The target is an IclR family transcriptional regulator from Bacteroidota.

Target sequence: MKSLKSSVNKTFAILEHFTIEKPEWSVTELAKTMDSSKSTVYRFLSDMEKSGAMYQDPDSGKYGLGLKLFELGNRVRIQSAFVDRTHPELVKVAENITETVHIAILRNKQVYYVDKVKSPQGLTINSSIGSSKPLHCSSLGKVLLAFSFSGYQEIRSKNILGPDLERFTDNTIADHFDLENELIKIRAQGYAIDREEYEIGLICVGVPIFNQRNEIVASLSAAGPANRFKINELKNYVEILKSGADRIRGKIGEFKP

Starting nanobody, numbered sequentially along the chain: QVQLAETGGGLVQPGGARTLSCAASESILNFNAIGWYRQAPGKPRELVAEITRGGLIFYGDSLKGRFTISRDNAANTVNLQMNNLAPEDTALYYCNAVRVSFLDADQYWGQGTQVTVSS

Computed backbone of the complex, before any changes:
């Protein structure tokens, strides 16, 4: 067996460099960044271009993610079995709240965004479908923690959270005892609030999405700048989100992510 | 001033059964959730069972389906039926209730009732 990573592992390592912030790379740039030979990187990029997983810009010669990945992404079970069925309901929620709304699942012990409708009010929440965030410091994550596990002991025994909770702001719940009490409250009230716990100036509210078997499958949130998310409006947003989550429940049957 | 009073504890032989009862000083419908926790000496607090106002129920993952929570709105009690008790079920069992307002939630705890399983 080779001591080096497989060709599949190398392929995905290359793909991971292509982000919204840097969507195109030259062979030289990528080889330097990966500490790899230009000929090796070129061979992978060329093979991926032939399969459609990469395109090459004819003017710059740079590579970017190709349409084959878009095609395959639309076939992933979460897209076809959940997002395609539920997106119209998320749009309705967004119209009623007029702030950015998200749906996220629990994946690899993190919040994983699977759908989003952007705010019509011009301010953008920096979030991307397919990106991940920590669980303990967002309304989406706290909902997933509160409803996916049979109490805090299960969260600890399955190592869902590390021994230390990273502090992002002075408002982050960075103590396990305090987080357990927060999750008890969230279970009782049916929603979570992120009170500038991940980013100062940003407030979110989130609710669980259950399937017909009453199993949590996702979390649904509204997020916006703190100056627009006043207490009275948050009460209304919770009611809209709960109603939206109930309509989504009606669209997904017994789906499990 | 909310008060929760637990009853039904005591000594029980292995394989036995017990029903614990939690009586509240006000209507249990005033709480968003009410349920049972337990703590054995030297062990962390553990969720046993919880029922929300809307009827959603959570059980601790270590109970193997042996425990059932129910509420009796007329009697103003929340009950825990415990079956096939084993020495590992020996603990102080105490009632928890949660009342939420929009930006805050209060938790209330009973004093607890001891369940001891001995051979």
């Amino acid at each position: 067996m080779k001591s080096l990573k497989s060709s599949v592992n190398k392929t995905f390592a290359i793909l991971e460099h292509f982000t919204i912030e840097k969507p195109e790379w030259s062979v030289t740039e990528l080889a330097k960044t990966m500490d790899s030979s230009k000929s090796t990187v070129y061979r992978f990029l060329s093979d991926m271009e032939k399969s459609g997983a990469m395109y090459q810009d004819p003017d710059s010669g740079k590579y970017g993610l190709g349409l084959k990945l878009f095609e395959l992404g639309n076939r992933v079970r979460i897209q076809s079995a959940f997002v395609d069925r539920t997106h119209p309901e998320l749009v309705k929620v967004a119209e009623n709240i007029t702030e950015t709304v998200h749906i996220a699942i629990l994946r690899n012990k993190q919040v994983y965004y699977v759908d989003k409708v952007k705010s019509p009010q011009g301010l953008t929440i920096n979030s991307s479908i397919g990106s991940s965030k920590p669980l303990h410091c967002s309304s989406l994550g706290k909902v997933l923690l509160a409803f996916s596990f049979s109490g805090y002991q299960e969260i600890r025994s399955k190592n869902i959270l590390g021994p230390d909770l990273e502090r992002f702001t002075d408002n982050t719940i960075a103590d396990h005892f305090d987080l357990e009490n927060e999750l008890i409250k969230i279970r009782a009230q049916g929603y979570a609030i992120d009170r500038e716990e991940y980013e100062i100036g940003l407030i979110c509210v989130g609710v669980p999405i259950f399937n017909q078997r009453n199993e949590i499958v996702a979390s649904l949130s509204a997020a916006g700048p703190a100056n627009r998310f006043k207490i009275n409006e948050l009460k209304n947003y919770v009611e809209i989100l709960k109603s939206g989550a109930d309509r989504i429940r009606g669209k997904i049957g017994e789906f499990k992510p | 001033q909310v008060q929760l009073a637990e009853t039904g504890g005591g000594l029980v032989q292995p394989g036995g059964a017990r029903t614990l009862s939690c009586a509240a000083s006000e209507s249990i419908l005033n709480f968003n959730a009410i349920g049972w926790y337990r703590q054995a000496p030297g062990k962390p607090r553990e969720l046993v069972a919880e029922i929300t106002r809307g009827g959603l129920i959570f059980y601790g993952d270590s109970l193997k389906g042996r425990f059932t929570i129910s509420r009796d709105n007329a009697a103003n009690t929340v009950n825990l039926q415990m079956n096939n008790l084993a020495p590992e079920d020996t603990a102080l069992y105490y009632c928890n209730a949660v009342r939420v307002s929009f930006l805050d939630a209060d938790q209330y705890w009973g004093q607890g009732t001891q369940v001891t399983v001995s051979s």

All structures and binding outcomes described here were computed, and none was measured.

## Variant 1: Gln107Arg

Gln107Arg gave predicted binding on a par with the starting design. In the binder's CDR3, arginine lay against target Ile184 just as glutamine had, and its charge found no partner. Elsewhere, binder Leu56 reached target Phe210, while the binder lost its Arg45 salt bridge to target Glu180 and its Leu103 contact with Ile231. The starting design was retained.

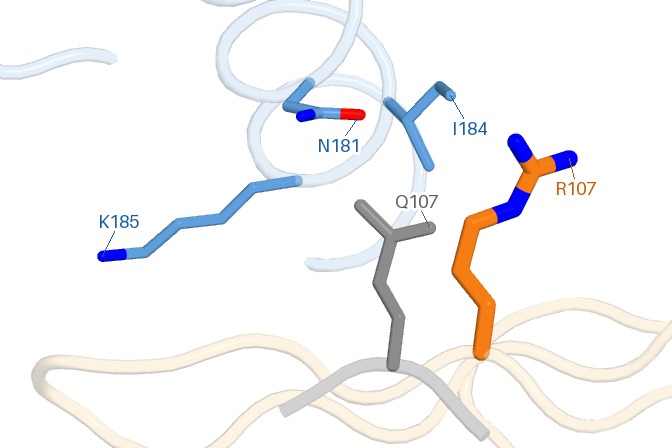
Gln107Arg beside target Asn181, Ile184 and Lys185, with the old side chain gray, the new one orange and target residues blue. Each close-up shows one of several predicted models, with close polar atoms joined by dashes; the discussion ignores those that don't recur across predictions.

## Variant 2: Val98Ala

Predicted affinity fell sharply after Val98Ala. This CDR3 valine had rested on target Ala188, and with alanine the binder could not be placed reliably. Since Ala188 offers only a methyl group, the binder probably has to supply the bulk that closes the gap.

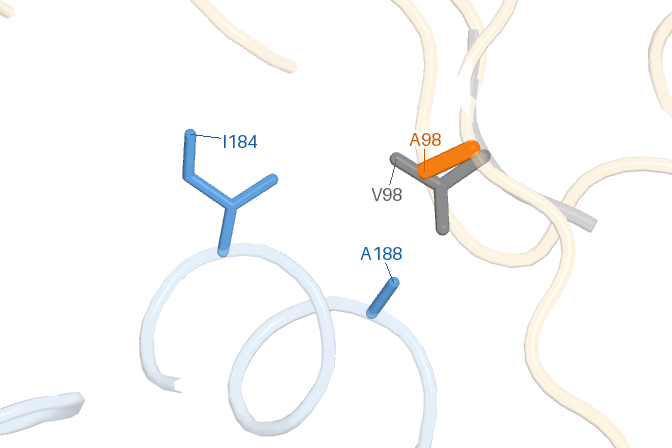
Val98Ala overlaid on the earlier design's pose, with target Ile184 and Ala188.

## Variant 3: Tyr59Phe

Built from the starting design, Tyr59Phe was the weaker predicted binder. Tyr59, in CDR2, had made a backbone hydrogen bond to target Ser150, whereas the phenylalanine variant had no dependable pose. The contacts do not readily explain why removing a hydroxyl mattered.

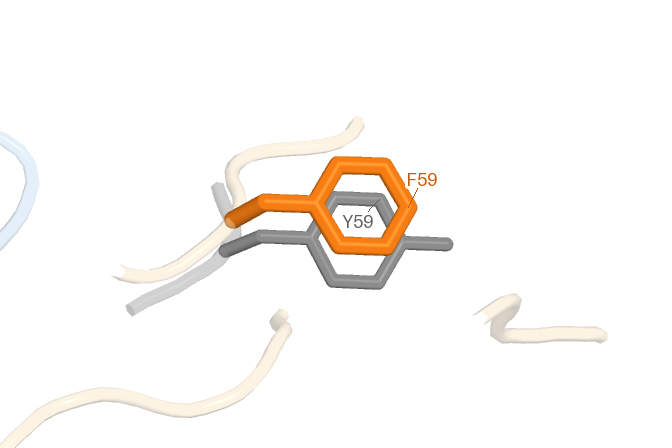
Tyr59Phe, with no target residue close enough to be drawn.

## Variant 4: Glu50Lys

With Glu50Lys, the binder was expected to hold the target far less tightly than the starting design did. Glu50, in CDR2, had formed a salt bridge with target Arg187. Lysine presumably turned that attraction into repulsion, and no convincing complex emerged.

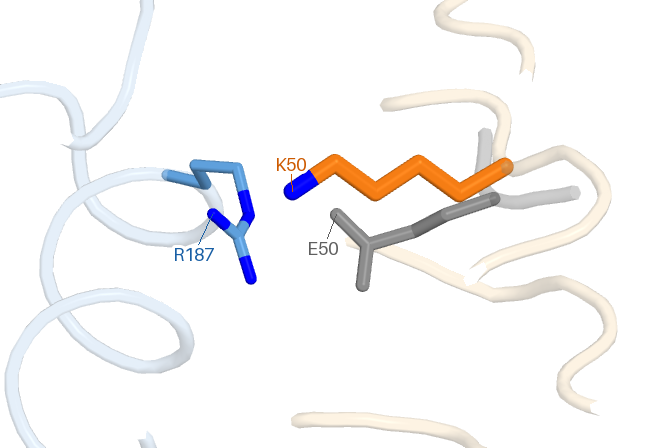
Glu50Lys with target Arg187.

## Variant 5: Ala33Tyr/Phe102Trp

Ala33Tyr/Phe102Trp appeared in the prediction to bind much more weakly than the starting design. Ala33, in CDR1, had touched target Ala188, and Phe102, in CDR3, had nestled among target Tyr191, Leu234, Lys235 and Val238. The variant's pose was uncertain. Either larger ring might have been hard to accommodate, but their effects cannot be separated.

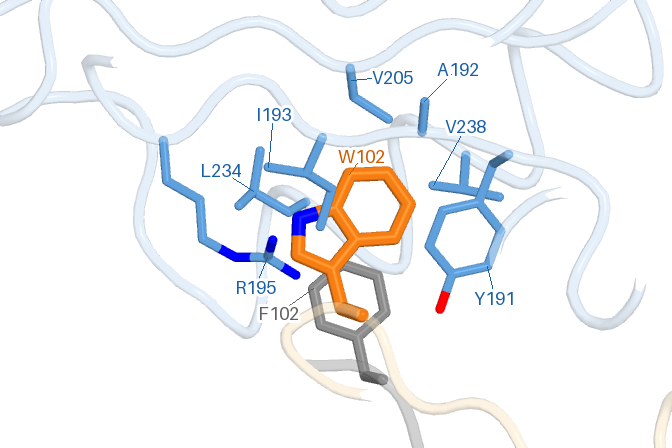
Phe102Trp overlaid on the earlier design's pose, with target residues including Tyr191, Ile193, Leu234 and Val238.

## Variant 6: Gln107Met

Gln107Met was predicted to enhance affinity over the starting design. Where glutamine had met only target Ile184, methionine spread across Asn181, Ile184 and Lys185. A flexible nonpolar chain probably suits this helix face, where the isoleucine and the lysine's aliphatic stem provide hydrocarbon surface. Binder Leu103 also gained target Leu234, while binder Phe58 lost Phe147. This became the best design so far.

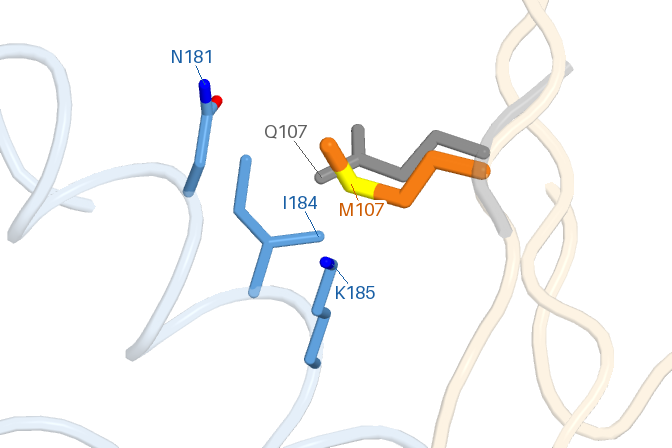
Gln107Met with target Asn181, Ile184 and Lys185.

## Variant 7: Glu50Asp

For Glu50Asp, computed binding showed a loss against the best design so far. Aspartate kept the salt bridge to target Arg187, but binder Leu47 left target Gly151, and the backbone hydrogen bond to target Ser150 passed from binder Tyr59 to Asp61. Reaching the arginine with a chain one methylene shorter may have shifted the binder against this loop.

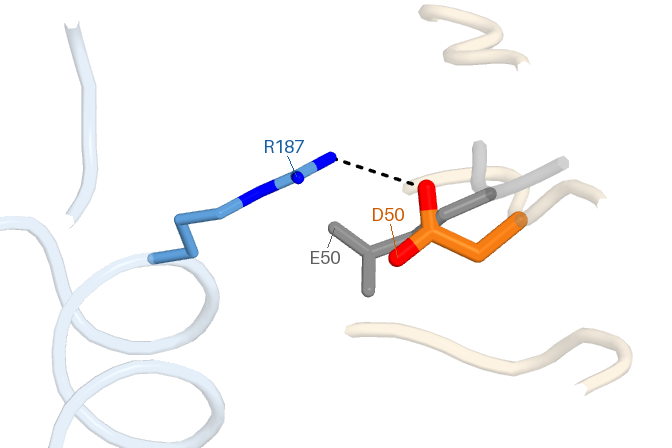
Glu50Asp with target Arg187.

## Variant 8: Asp104Asn

Modelled affinity rose with Asp104Asn relative to the best design so far. The CDR3 aspartate had only grazed target Gln189 and Tyr191, and asparagine made no persistent target contact. Binder Pro44 gained target Arg156, while the Tyr59 bond to target Ser150 and the Asp61 contact with target Glu154 disappeared.

These contacts offer no clear explanation, though removing an unpaired charge at the interface edge may have helped. Asn104 was carried forward with Met107.

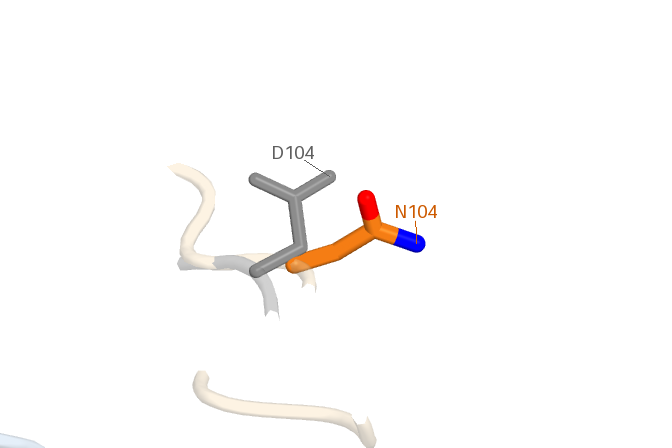
Asp104Asn, with no target residue near enough to be shown.

## Variant 9: Ala105Glu

Made from the best design so far, Ala105Glu was a far weaker predicted binder. The CDR3 alanine had sat against target Lys185 and made a backbone hydrogen bond to it. Glutamate could in principle pair with that lysine, yet no reliable pose was found. The site may be too tight, and nearby target Glu182 could repel an acid.

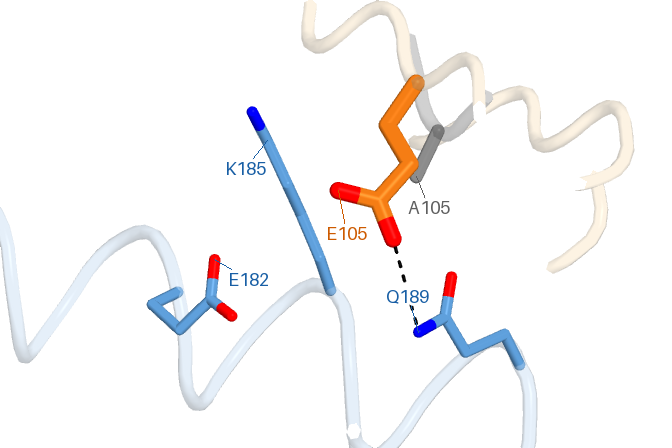
Ala105Glu with target Glu182, Lys185 and Gln189.

## Variant 10: Ala33Met

The binder with Ala33Met was expected to bind about as tightly as the best design so far. Methionine kept alanine's contact with target Ala188 and added Arg187, but binder Phe58 lost its own contact with that arginine. There was evidently room for a longer, flexible chain, which perhaps just traded one contact for another. Ala33 stayed.

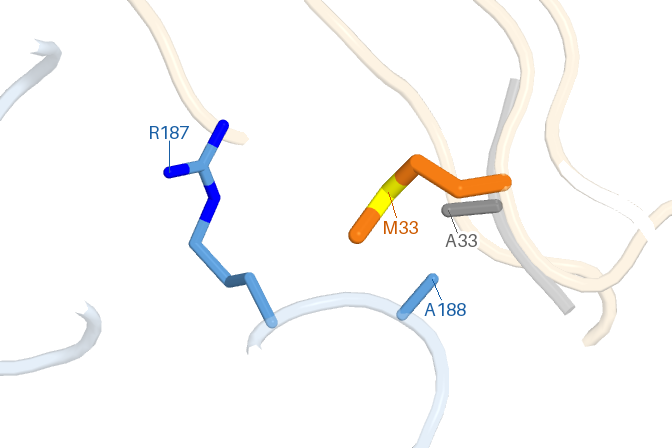
Ala33Met with target Arg187 and Ala188.

## Variant 11: Phe58Met

In the model, Phe58Met seemed to bind about as strongly as the best design so far. Both side chains leaned on target Arg187 from CDR2, suggesting that this contact does not require a ring. Binder Asp61 regained target Glu154, and binder Pro44 lost Arg156. The substitution was not adopted.

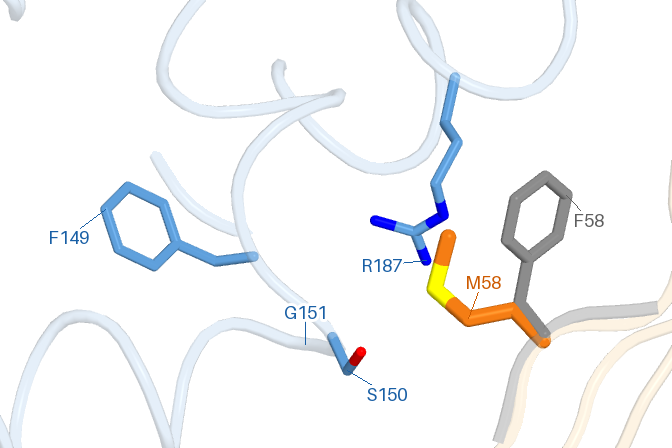
Phe58Met with target Phe149, Ser150, Gly151 and Arg187.

## Variant 12: Phe102Asp/Met107Gln

Phe102Asp/Met107Gln was predicted to reduce affinity greatly compared with the best design so far. Asp102 formed a salt bridge with target Lys235 in place of phenylalanine's packing on Leu234 and Lys235. Gln107 touched only target Ile184, giving up Asn181 and Lys185.

Glutamine had already proved less favorable than methionine, so the loss cannot be assigned to Asp102 alone. Still, neither the new salt bridge nor a new contact between binder Leu103 and target Tyr191 made up for the changes.

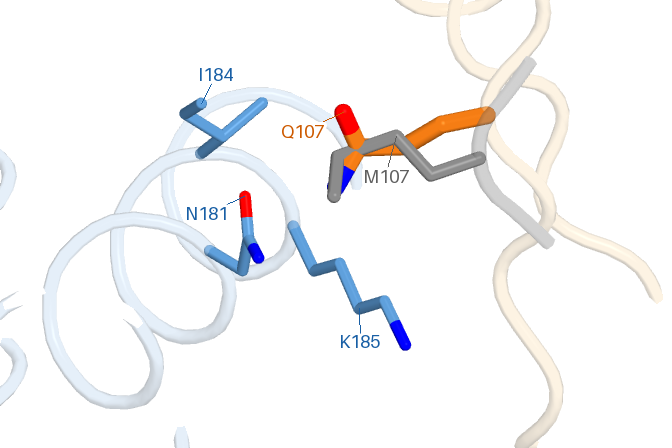
Met107Gln with target Asn181, Ile184 and Lys185.

## Variant 13: Val100His

Computed binding for Val100His showed a large loss against the best design so far. The CDR3 valine had fitted against target Ala188 and Gln189, and with histidine the binder had no trustworthy placement. A larger, more polar ring probably sits poorly against this end of the target helix.

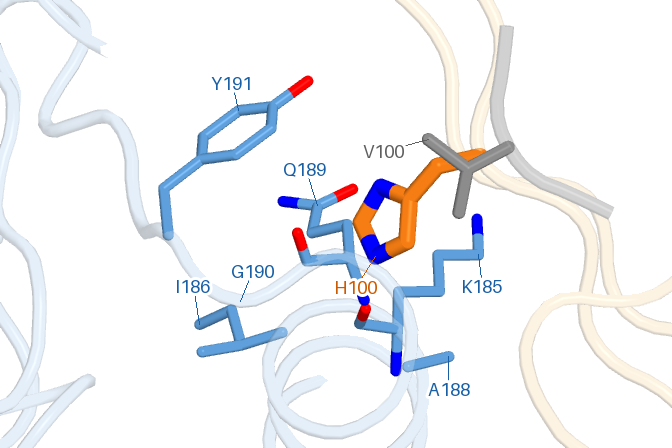
Val100His overlaid on the earlier design's pose, with target residues including Lys185, Ala188, Gln189 and Tyr191.

## Variant 14: Phe58Tyr/Asn96Tyr

Predicted affinity after Phe58Tyr/Asn96Tyr held at the level of the best design so far. Tyr58 lay on target Arg187 as phenylalanine had. In CDR3, Tyr96 packed against target Ile184, which asparagine had scarcely reached, and binder Arg45 came against target Glu180. The added contacts brought no net benefit, and neither substitution was kept.

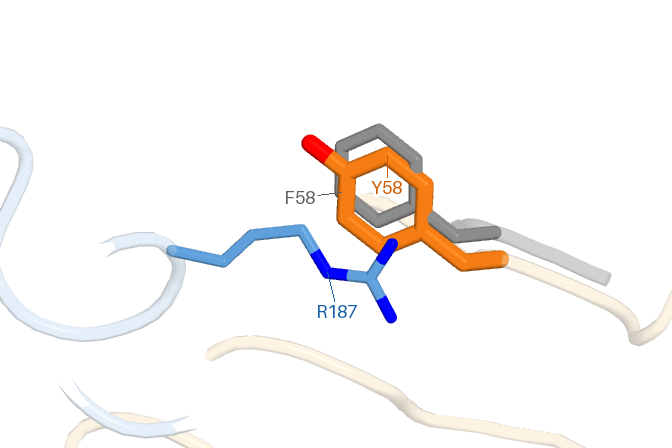
Phe58Tyr with target Arg187.

## Variant 15: Phe102His/Ala105Val

Built from the best design so far, Phe102His/Ala105Val was by far the weaker predicted binder. Histidine made no lasting target contact where phenylalanine had engaged Leu234 and Lys235. Val105 still touched target Lys185 but lacked alanine's backbone hydrogen bond.

Binder Pro44, Leu47 and Val100 also lost interactions with target Arg156, Gln153 and Ala188, respectively. Either the more polar ring or the branched side chain could have unseated CDR3.

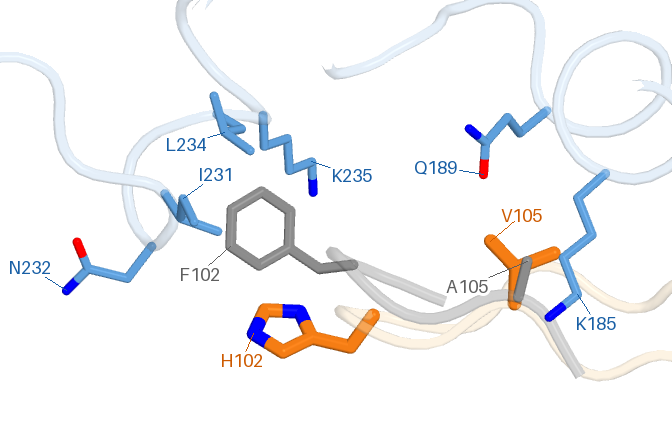
Phe102His/Ala105Val with target residues including Lys185, Gln189, Leu234 and Lys235.

## Variant 16: Tyr59Asn

With Tyr59Asn, the binder was expected to match the best design so far in affinity. Tyrosine by now only brushed target Ser150, and asparagine restored a backbone hydrogen bond there. Binder Phe58 and Asp61 also picked up target Phe147 and Glu154. Asparagine's tolerance, set against the earlier phenylalanine result, may reflect a preference for a polar group, although the backgrounds differed. Tyr59 remained.

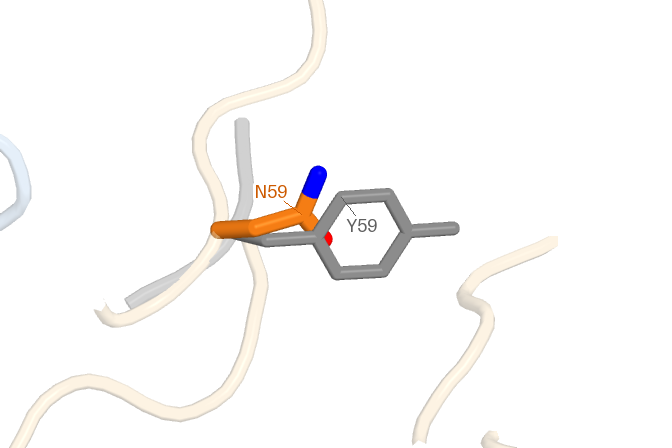
Tyr59Asn, with no target residue within drawing range.

## Variant 17: Phe58Met/Met107Phe

Phe58Met/Met107Phe appeared in the prediction to bind more strongly than the best design so far. Met58 kept the contact with target Arg187 and added Ser150. Phe107 covered target Asn181 and Ile184, though it no longer reached Lys185.

Binder Glu50 now packed against target Arg187, and binder Asp61 gained a backbone-to-backbone hydrogen bond with target Ser150 and contact with Glu154. Binder Val100 lost target Ala188, and Ala105 lost its hydrogen bond to Lys185. Since Phe58Met alone had been neutral, the gain probably came from the broad nonpolar face of Phe107, alone or in combination with Met58. Both were kept.

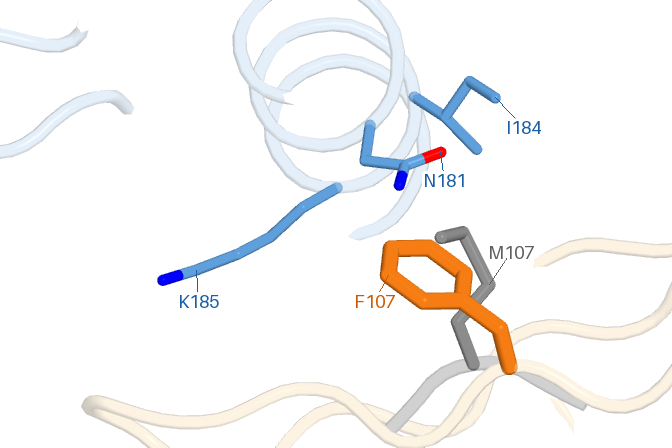
Met107Phe with target Asn181, Ile184 and Lys185.

## The final design

The best design overall differed from the start by Phe58Met/Asp104Asn/Gln107Phe. It was predicted to bind far more strongly than the starting nanobody, with a confidently modelled interface.

Final sequence: QVQLAETGGGLVQPGGARTLSCAASESILNFNAIGWYRQAPGKPRELVAEITRGGLIMYGDSLKGRFTISRDNAANTVNLQMNNLAPEDTALYYCNAVRVSFLNADFYWGQGTQVTVSS

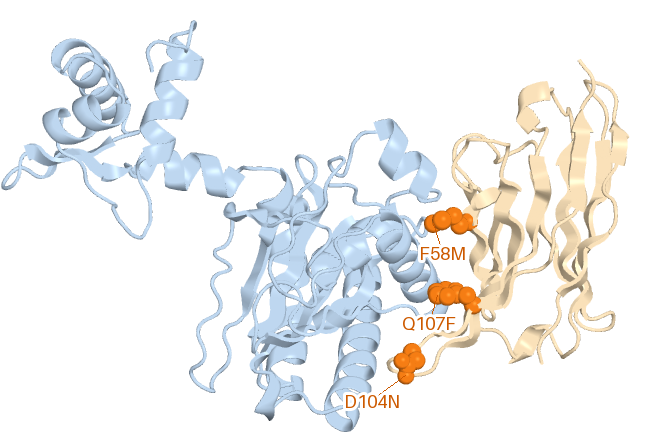
The whole final complex, with the target pale blue, the binder pale orange and the side chains that differ from the start as orange spheres.

## What this target wants from a binder

The predictions favor close, largely nonpolar packing along the target helix from Asn181 to Gln189. Binder position 107 did best with methionine or, alongside Met58, phenylalanine over target Ile184. Valines at binder positions 98 and 100 suited target Ala188 and Gln189, and alanine at 105 suited Lys185. Shrinking Val98, putting histidine at 100 and putting glutamate at 105 are all to be avoided.

Target Arg187 favors an acid of glutamate's length at binder position 50, with aspartate poorer and lysine much poorer. In the final model, binder Tyr37 also hydrogen-bonded to this arginine, while framework residues 44 to 47 and Asp61 met the target between Ser150 and Arg156.

Binder Phe102 occupied the mostly hydrophobic patch of target Tyr191, Ile193, Ile231, Leu234, Lys235 and Val238, with binder Leu103 beside it on Arg195 and Ile231. The predictions favor keeping this phenylalanine, as every variant replacing it fared far worse, although each carried a second substitution.

At the edges, they favor neutral asparagine over aspartate at binder position 104, and tyrosine or asparagine over phenylalanine at 59. Positions 33 and 58 allow some latitude, with alanine or methionine at the first and phenylalanine, methionine or tyrosine at the second.